# Mutating a nanobody against a Geobacter DUF1902 protein

The target is a DUF1902 domain-containing protein from Geobacter sp., and the sequence used may represent a single domain.

Target sequence: MKDDRLVYSAEQQINDEHYCISVYCRSDGRHYAKTFLSETDIIINDGSSLEEVLRIHRDLLPLAVTSRRSREILRSPRQELQEA

Its site is mostly β-strand surface, whose exposed backbone and side chains are both available to a partner. The binder is a 125-residue nanobody.

Starting design: QVQLVESGGGLVQAGGSLRLSCAASGRTSSIFVMGWFRQAPGKEREFVAAILWSIGDAYYADSVKGRFTISRDNAKNTVYLQMNSLKPEDTAVYYCAAKRGTGGYVDDPGAYGYWGQGTQVTVSS

In silico complex, binder last:
Amino acid sequence: MKDDRLVYSAEQQINDEHYCISVYCRSDGRHYAKTFLSETDIIINDGSSLEEVLRIHRDLLPLAVTSRRSREILRSPRQELQEA
Amino acid sequence: QVQLVESGGGLVQAGGSLRLSCAASGRTSSIFVMGWFRQAPGKEREFVAAILWSIGDAYYADSVKGRFTISRDNAKNTVYLQMNSLKPEDTAVYYCAAKRGTGGYVDDPGAYGYWGQGTQVTVSS
């Protein structure tokens, strides 16, 4: 975006799935990290530096993924099991 | 492996425009970031622009902001660089590059594991 710059990227593996972590730097020097779980489901964490936001995002992303998996099972367990 | 092929380079007058294309093939599912770099004779390869493959967020070198636009078409596995208001100092070989999930800065050529062979852009006065 105009003031926000994509500055860094990495991956994290959770349960044999690979998730992209992209990090942005704002003009004031603060950072935030994003992971797109879907077009409309985005995990965002912010921090004061690249190192801080990566640590925070890597700590929280597995929890967010697990939470979504639990919600999907409760909503439609049969449809989840038939997913291929 | 990933193969990258650039096209669209050529000779253009200052103030003109060119659009570069970079087609990716092979194991493209491993690509996280696509970038453009350029190298003028006797100079180090320099960052031009990068785009996050999945959502299209972009970052530009200060020297090209407002003049160049990076974009992508995931269905064709292709990234584009629209270059407007070209200047003689934009003359260089332009390289397309792809970055996998290994952590790294998007403006660091060392973070990119796959490279095209380059396309020449020459901007005349």

Numbering runs sequentially along each chain, without an antibody scheme, and residues are the binder's unless marked as the target's. Structures and mutational effects all come from prediction, with nothing measured. Each round mutates the best design so far, the incumbent, and is judged against it.

## 1. K99->N/G103->F/G104->I

These CDR3 mutations are predicted to be very harmful. In the incumbent, K99 hydrogen-bonds to target S9, G103 lies lightly against target Y8, S9 and A10, and the G104 backbone bonds to target Y8 and S9. The variant has no reliable binding mode. Bulk in place of glycine may crowd the target strand, but the effects cannot be separated.

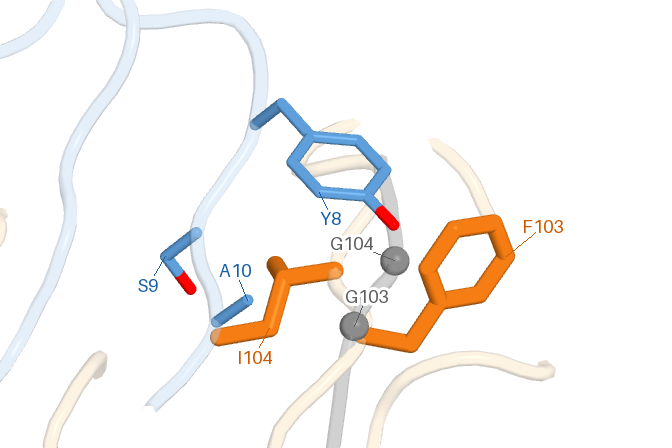
G103->F/G104->I overlaid on the earlier pose near target Y8, S9 and A10, with old side chains gray, new ones orange and target residues blue. Each close-up shows one of several predicted models, with close polar atoms joined by dashes; the text counts only contacts that most of the models share.

## 2. I55->M

With I55->M in CDR2, the modelled interface improves. Methionine keeps isoleucine's contact with target F36 and also reaches target E39, while D57 gains a salt bridge to target K34. The longer, more flexible side chain may let the loop settle better. M55 enters the incumbent.

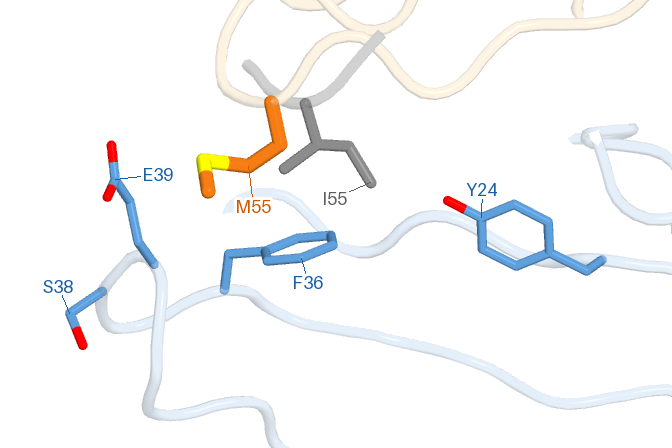
I55->M with target Y24, F36, S38 and E39.

## 3. Y59->V

The CDR2 mutation Y59->V outperforms the incumbent in silico by a wide margin and is kept. Valine still rests against target R5 and L6 but gives up tyrosine's hydrogen bond to target R5, which now bonds to the Y60 backbone. The salt bridge from D57 disappears. A compact side chain plausibly allows a closer approach here.

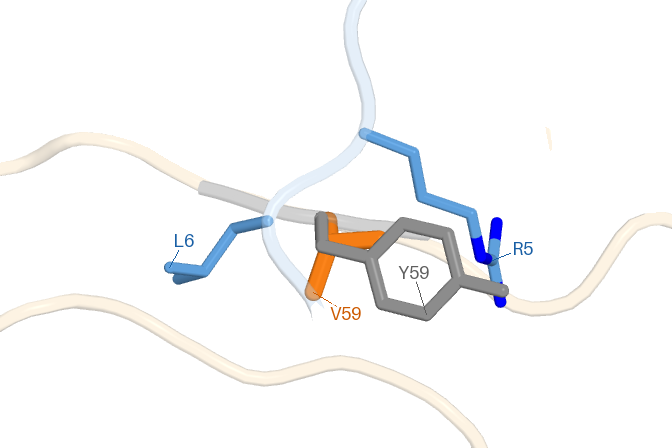
Y59->V beside target R5 and L6.

## 4. L52->W/G104->V/Y105->I

The modelled interface deteriorates sharply under this combination of CDR2 and CDR3 mutations. L52 had contacted target L6 and S22, Y105 had lain against target Y8 and L50, and G104 had bonded to the strand. No dependable pose remains, so crowding at 52 or 104 and loss of the ring at 105 are all possible causes.

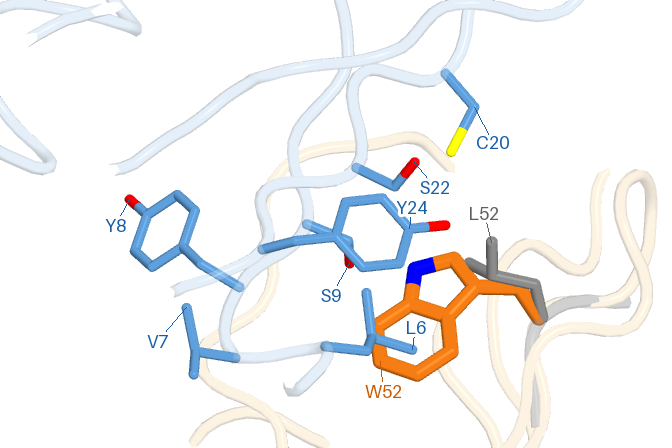
L52->W superimposed on the earlier pose, among target L6, V7, Y8, S9, C20, S22 and Y24.

## 5. L52->E/D57->N/G104->E

This set, again spanning CDR2 and CDR3, underperforms badly in silico. It puts charges at the hydrophobic L52 contact and the G104 backbone contact, and neutralizes D57, which hydrogen-bonds to target Y24. Burying carboxylates may be costly, but the binder's placement is too uncertain to tell.

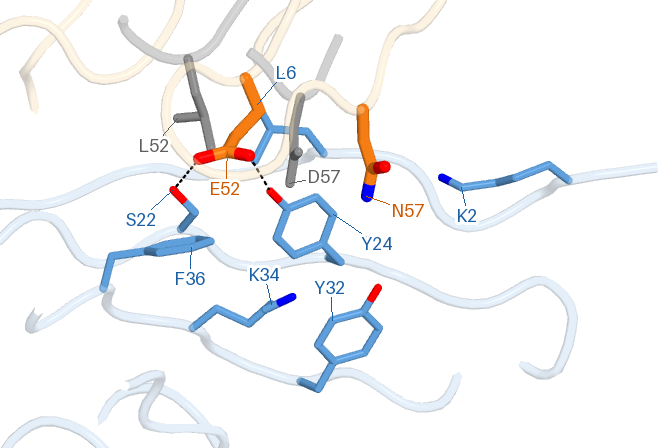
D57->N/L52->E with target K2, L6, S22, Y24, Y32, K34 and F36.

## 6. T102->D

T102->D in CDR3 is predicted to be harmless but no help, so the incumbent stays. Threonine only grazes target S9, and aspartate only grazes target S9 and A10. The position seems peripheral enough to accept a charge.

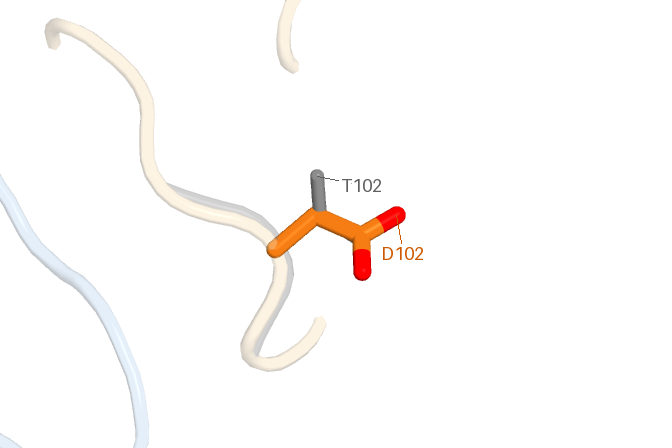
T102->D, with no target residue near enough to draw.

## 7. G104->L

Alone, G104->L is predicted to be severely harmful. Glycine's backbone bonds to target Y8 and S9 give way to a complex with no trustworthy arrangement. This CDR3 position probably needs glycine's small size or conformational freedom, which could also account for rounds 1, 4 and 5.

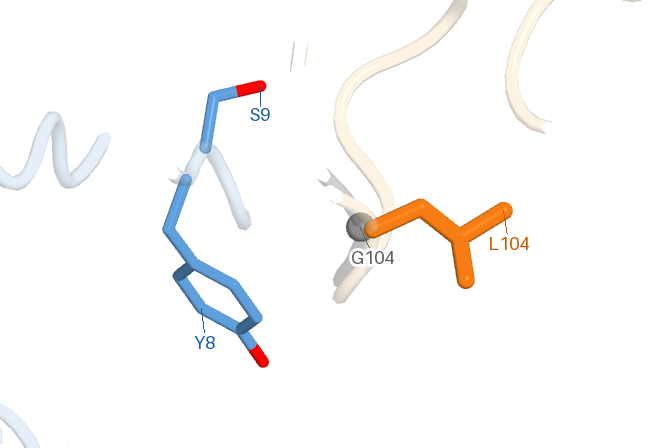
G104->L next to target Y8 and S9.

## 8. M55->G/K99->D/Y105->R

These mutations in CDR2 and CDR3 make the modelled interface deteriorate greatly. Position 55 leaves target F36, position 99 leaves target S9, and R105 merely brushes target V7, Y8 and L50. Although V33 now meets target S9, the backbone bonds from G101 to target E11 and G104 to target Y8 are lost. No single mutation can yet be blamed.

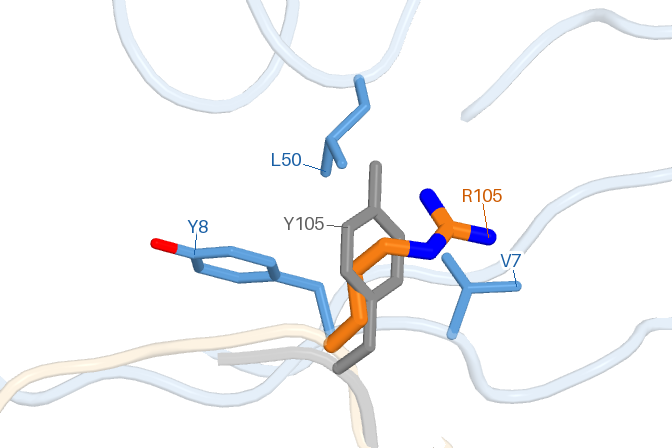
Y105->R with target V7, Y8 and L50.

## 9. Y105->L

Y105->L in CDR3 underperforms in silico. Leucine retains the contact with target Y8 but no longer reaches target L50, and G104 loses its bond to target Y8. Hydrophobicity alone seems insufficient without the ring's span.

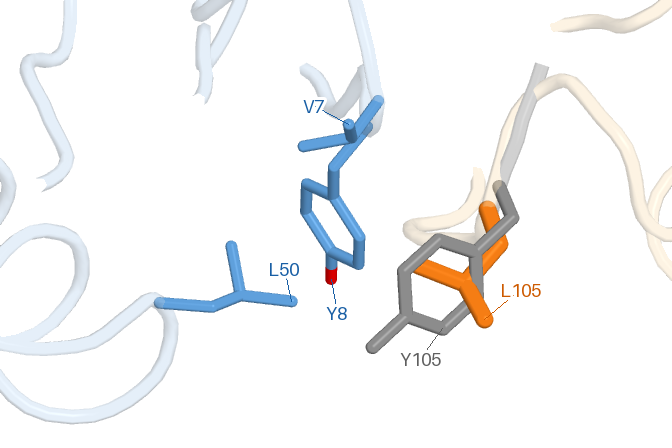
Y105->L near target V7, Y8 and L50.

## 10. Y105->R

By itself, Y105->R is predicted to be strongly harmful, which may explain much of round 8. Arginine only skims the target Y8 and L50 patch that tyrosine covered. L52 parts from target S22, and G104 again loses its bond to target Y8. A flexible, charged chain appears ill suited to this largely nonpolar surface.

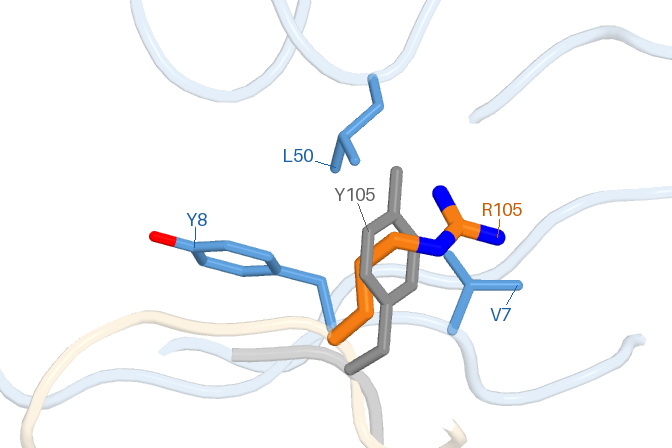
Y105->R alongside target V7, Y8 and L50.

## 11. D57->Q

The modelled interface deteriorates markedly with D57->Q in CDR2. Glutamine touches and hydrogen-bonds to target Y24 just as aspartate does, so the contacts do not explain the result. Aspartate's shorter reach or its charge near target K34 may matter, although the incumbent has no salt bridge there.

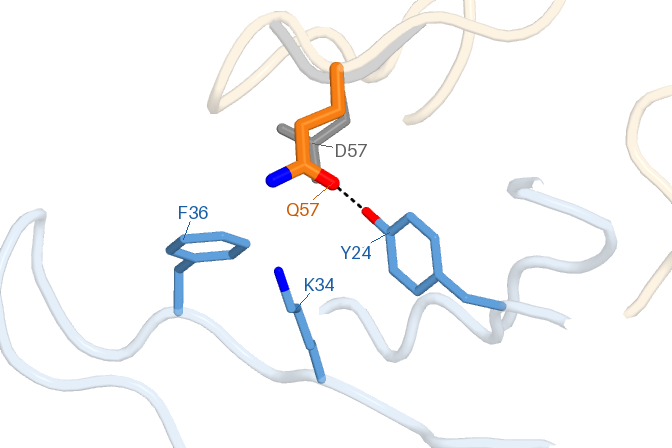
D57->Q with target Y24, K34 and F36.

## 12. G101->H

G101->H in CDR3 is predicted to be harmful. The backbone bond to target E11 survives, and histidine adds side-chain contact with that residue. The contacts offer no reason for the decline.

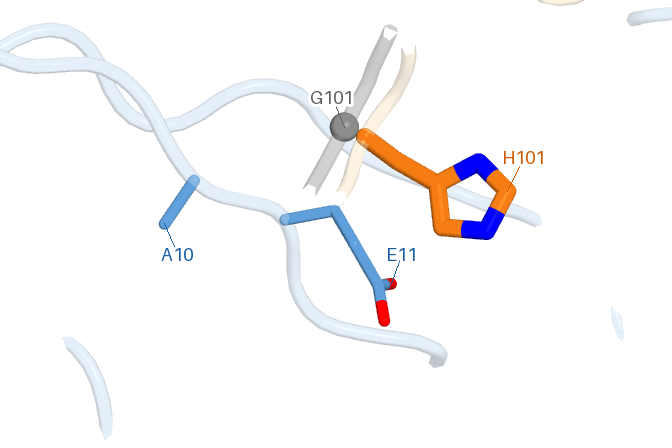
G101->H beside target A10 and E11.

## 13. V33->Q

In silico, the CDR1 mutation V33->Q underperforms heavily. Glutamine turns valine's faint contact with target S9 into a hydrogen bond, and F32 also meets that serine. However, L52 separates from target S22, D57 no longer lies against target Y24, and Y60 loses its bond to target R5. The longer side chain may gain its bond by displacing CDR2.

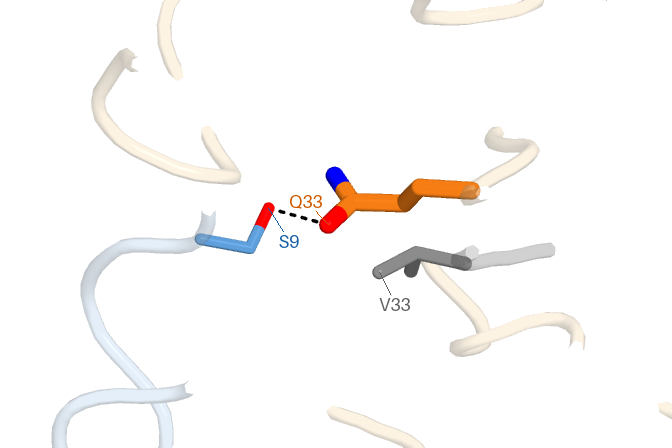
V33->Q with target S9.

## 14. F32->N/G101->V/Y105->V

This CDR1 and CDR3 combination is predicted to be highly harmful. F32 had covered target A10, E11, Y19 and C20, G101 had bonded to target E11, and Y105 had spanned target Y8 and L50. No convincing complex forms. Removing both aromatic rings is a plausible cause, though valine at 101 may contribute.

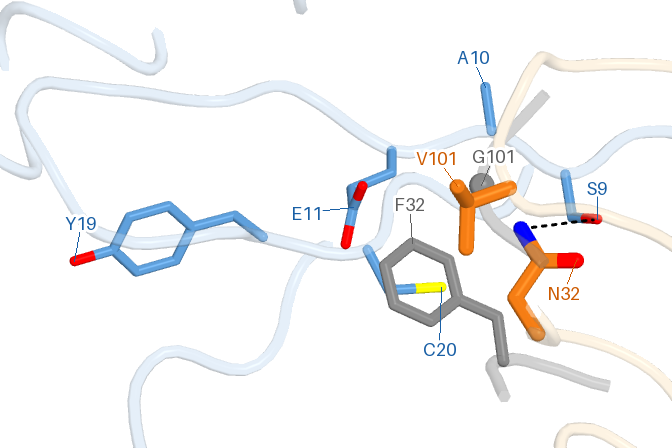
F32->N/G101->V among target S9, A10, E11, Y19 and C20.

## 15. F32->Y/M55->G/G101->P

With this mutation in each CDR, the modelled interface improves, and the variant becomes the incumbent. Y32 stays against target E11 and C20, gives up target A10 and Y19, and adds a hydrogen bond to target E11, a natural partner for its hydroxyl. P101 keeps the backbone bond to target E11 and rests against it, perhaps also stiffening the loop.

G55 has little contact with target F36, but S54 takes over there, and D57 regains its salt bridge to target K34. G104 loses its bond to target Y8, which is therefore apparently dispensable. The gain cannot be assigned to any one mutation.

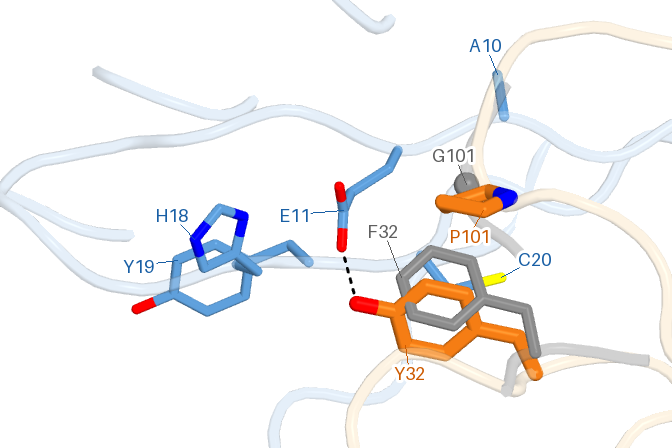
F32->Y/G101->P with target A10, E11, H18, Y19 and C20.

## 16. Y32->H/K99->N/G104->T

These CDR1 and CDR3 mutations underperform substantially in silico. H32 hydrogen-bonds to target S9 instead of target E11, N99 loses lysine's hold on target S9, and T104 preserves the backbone bond to it. V33 and L52 gain contacts, but P101 leaves target E11 and S54 leaves target F36. Losing the grip around target E11 may matter, though the causes are entangled.

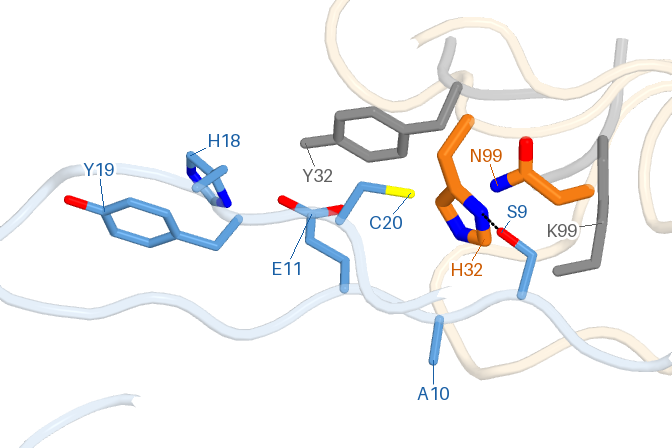
Y32->H/K99->N near target S9, A10, E11, H18, Y19 and C20.

## 17. D57->Y/T102->V/G104->Q

The modelled interface deteriorates steeply with these CDR2 and CDR3 mutations. They replace the aspartate linking target Y24 and K34, a peripheral threonine, and the glycine bonded to target S9. The pose becomes indeterminate, consistent with the earlier single-mutation losses at 57 and 104.

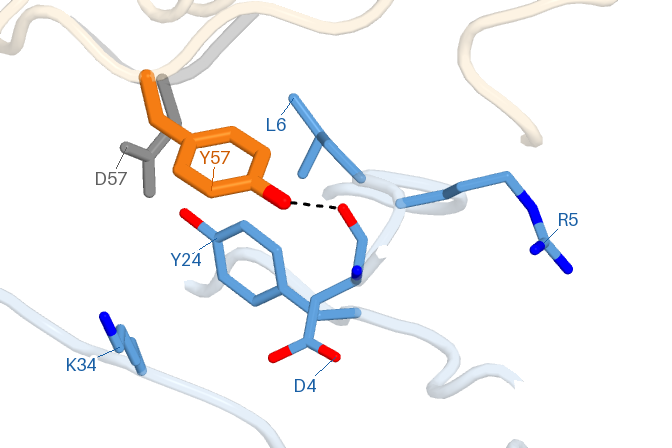
D57->Y with target D4, R5, L6, Y24 and K34.

## What the predictions favor

The best design is that of round 15, carrying F32->Y/M55->G/Y59->V/G101->P relative to its predecessors, with glycine ultimately replacing the original I55. Its interface is confidently modelled and far outperforms the start in silico.

Final design: QVQLVESGGGLVQAGGSLRLSCAASGRTSSIYVMGWFRQAPGKEREFVAAILWSGGDAVYADSVKGRFTISRDNAKNTVYLQMNSLKPEDTAVYYCAAKRPTGGYVDDPGAYGYWGQGTQVTVSS

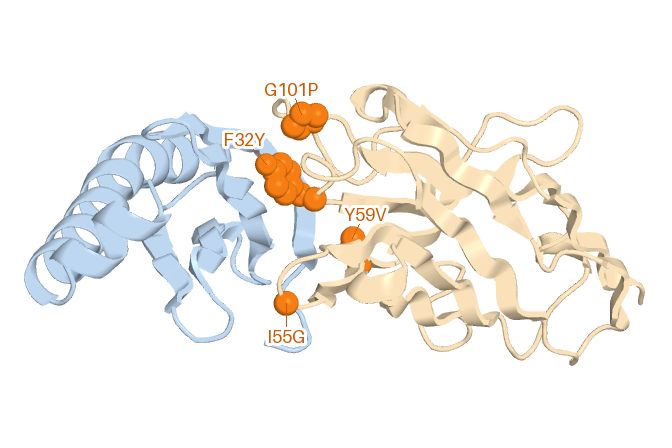
The final complex, with the target pale blue, the binder pale orange and side chains differing from the start as orange spheres.

The predictions favor a CDR3 that pairs with the target strand, through backbone bonds from V106 to target V7, G104 to target S9 and P101 to target E11. Position 104 is best left as glycine, and 105 as an aromatic spanning target Y8 and L50. K99 bonds to target S9, though it was never varied alone.

In CDR2, they favor compact valine at 59 against target R5 and L6, and aspartate at 57 by target Y24 and K34. L52 meets target S22, while target F36 can be served from 54 or 55. Tyrosine at 32 and proline at 101 suit target E11 as part of a combination, and 102 tolerates aspartate.

The changes to avoid are bulk at 104, leucine or arginine at 105, glutamine at 33 or 57, and histidine at 101. An added contact does not ensure a better predicted interface, especially when it disturbs others.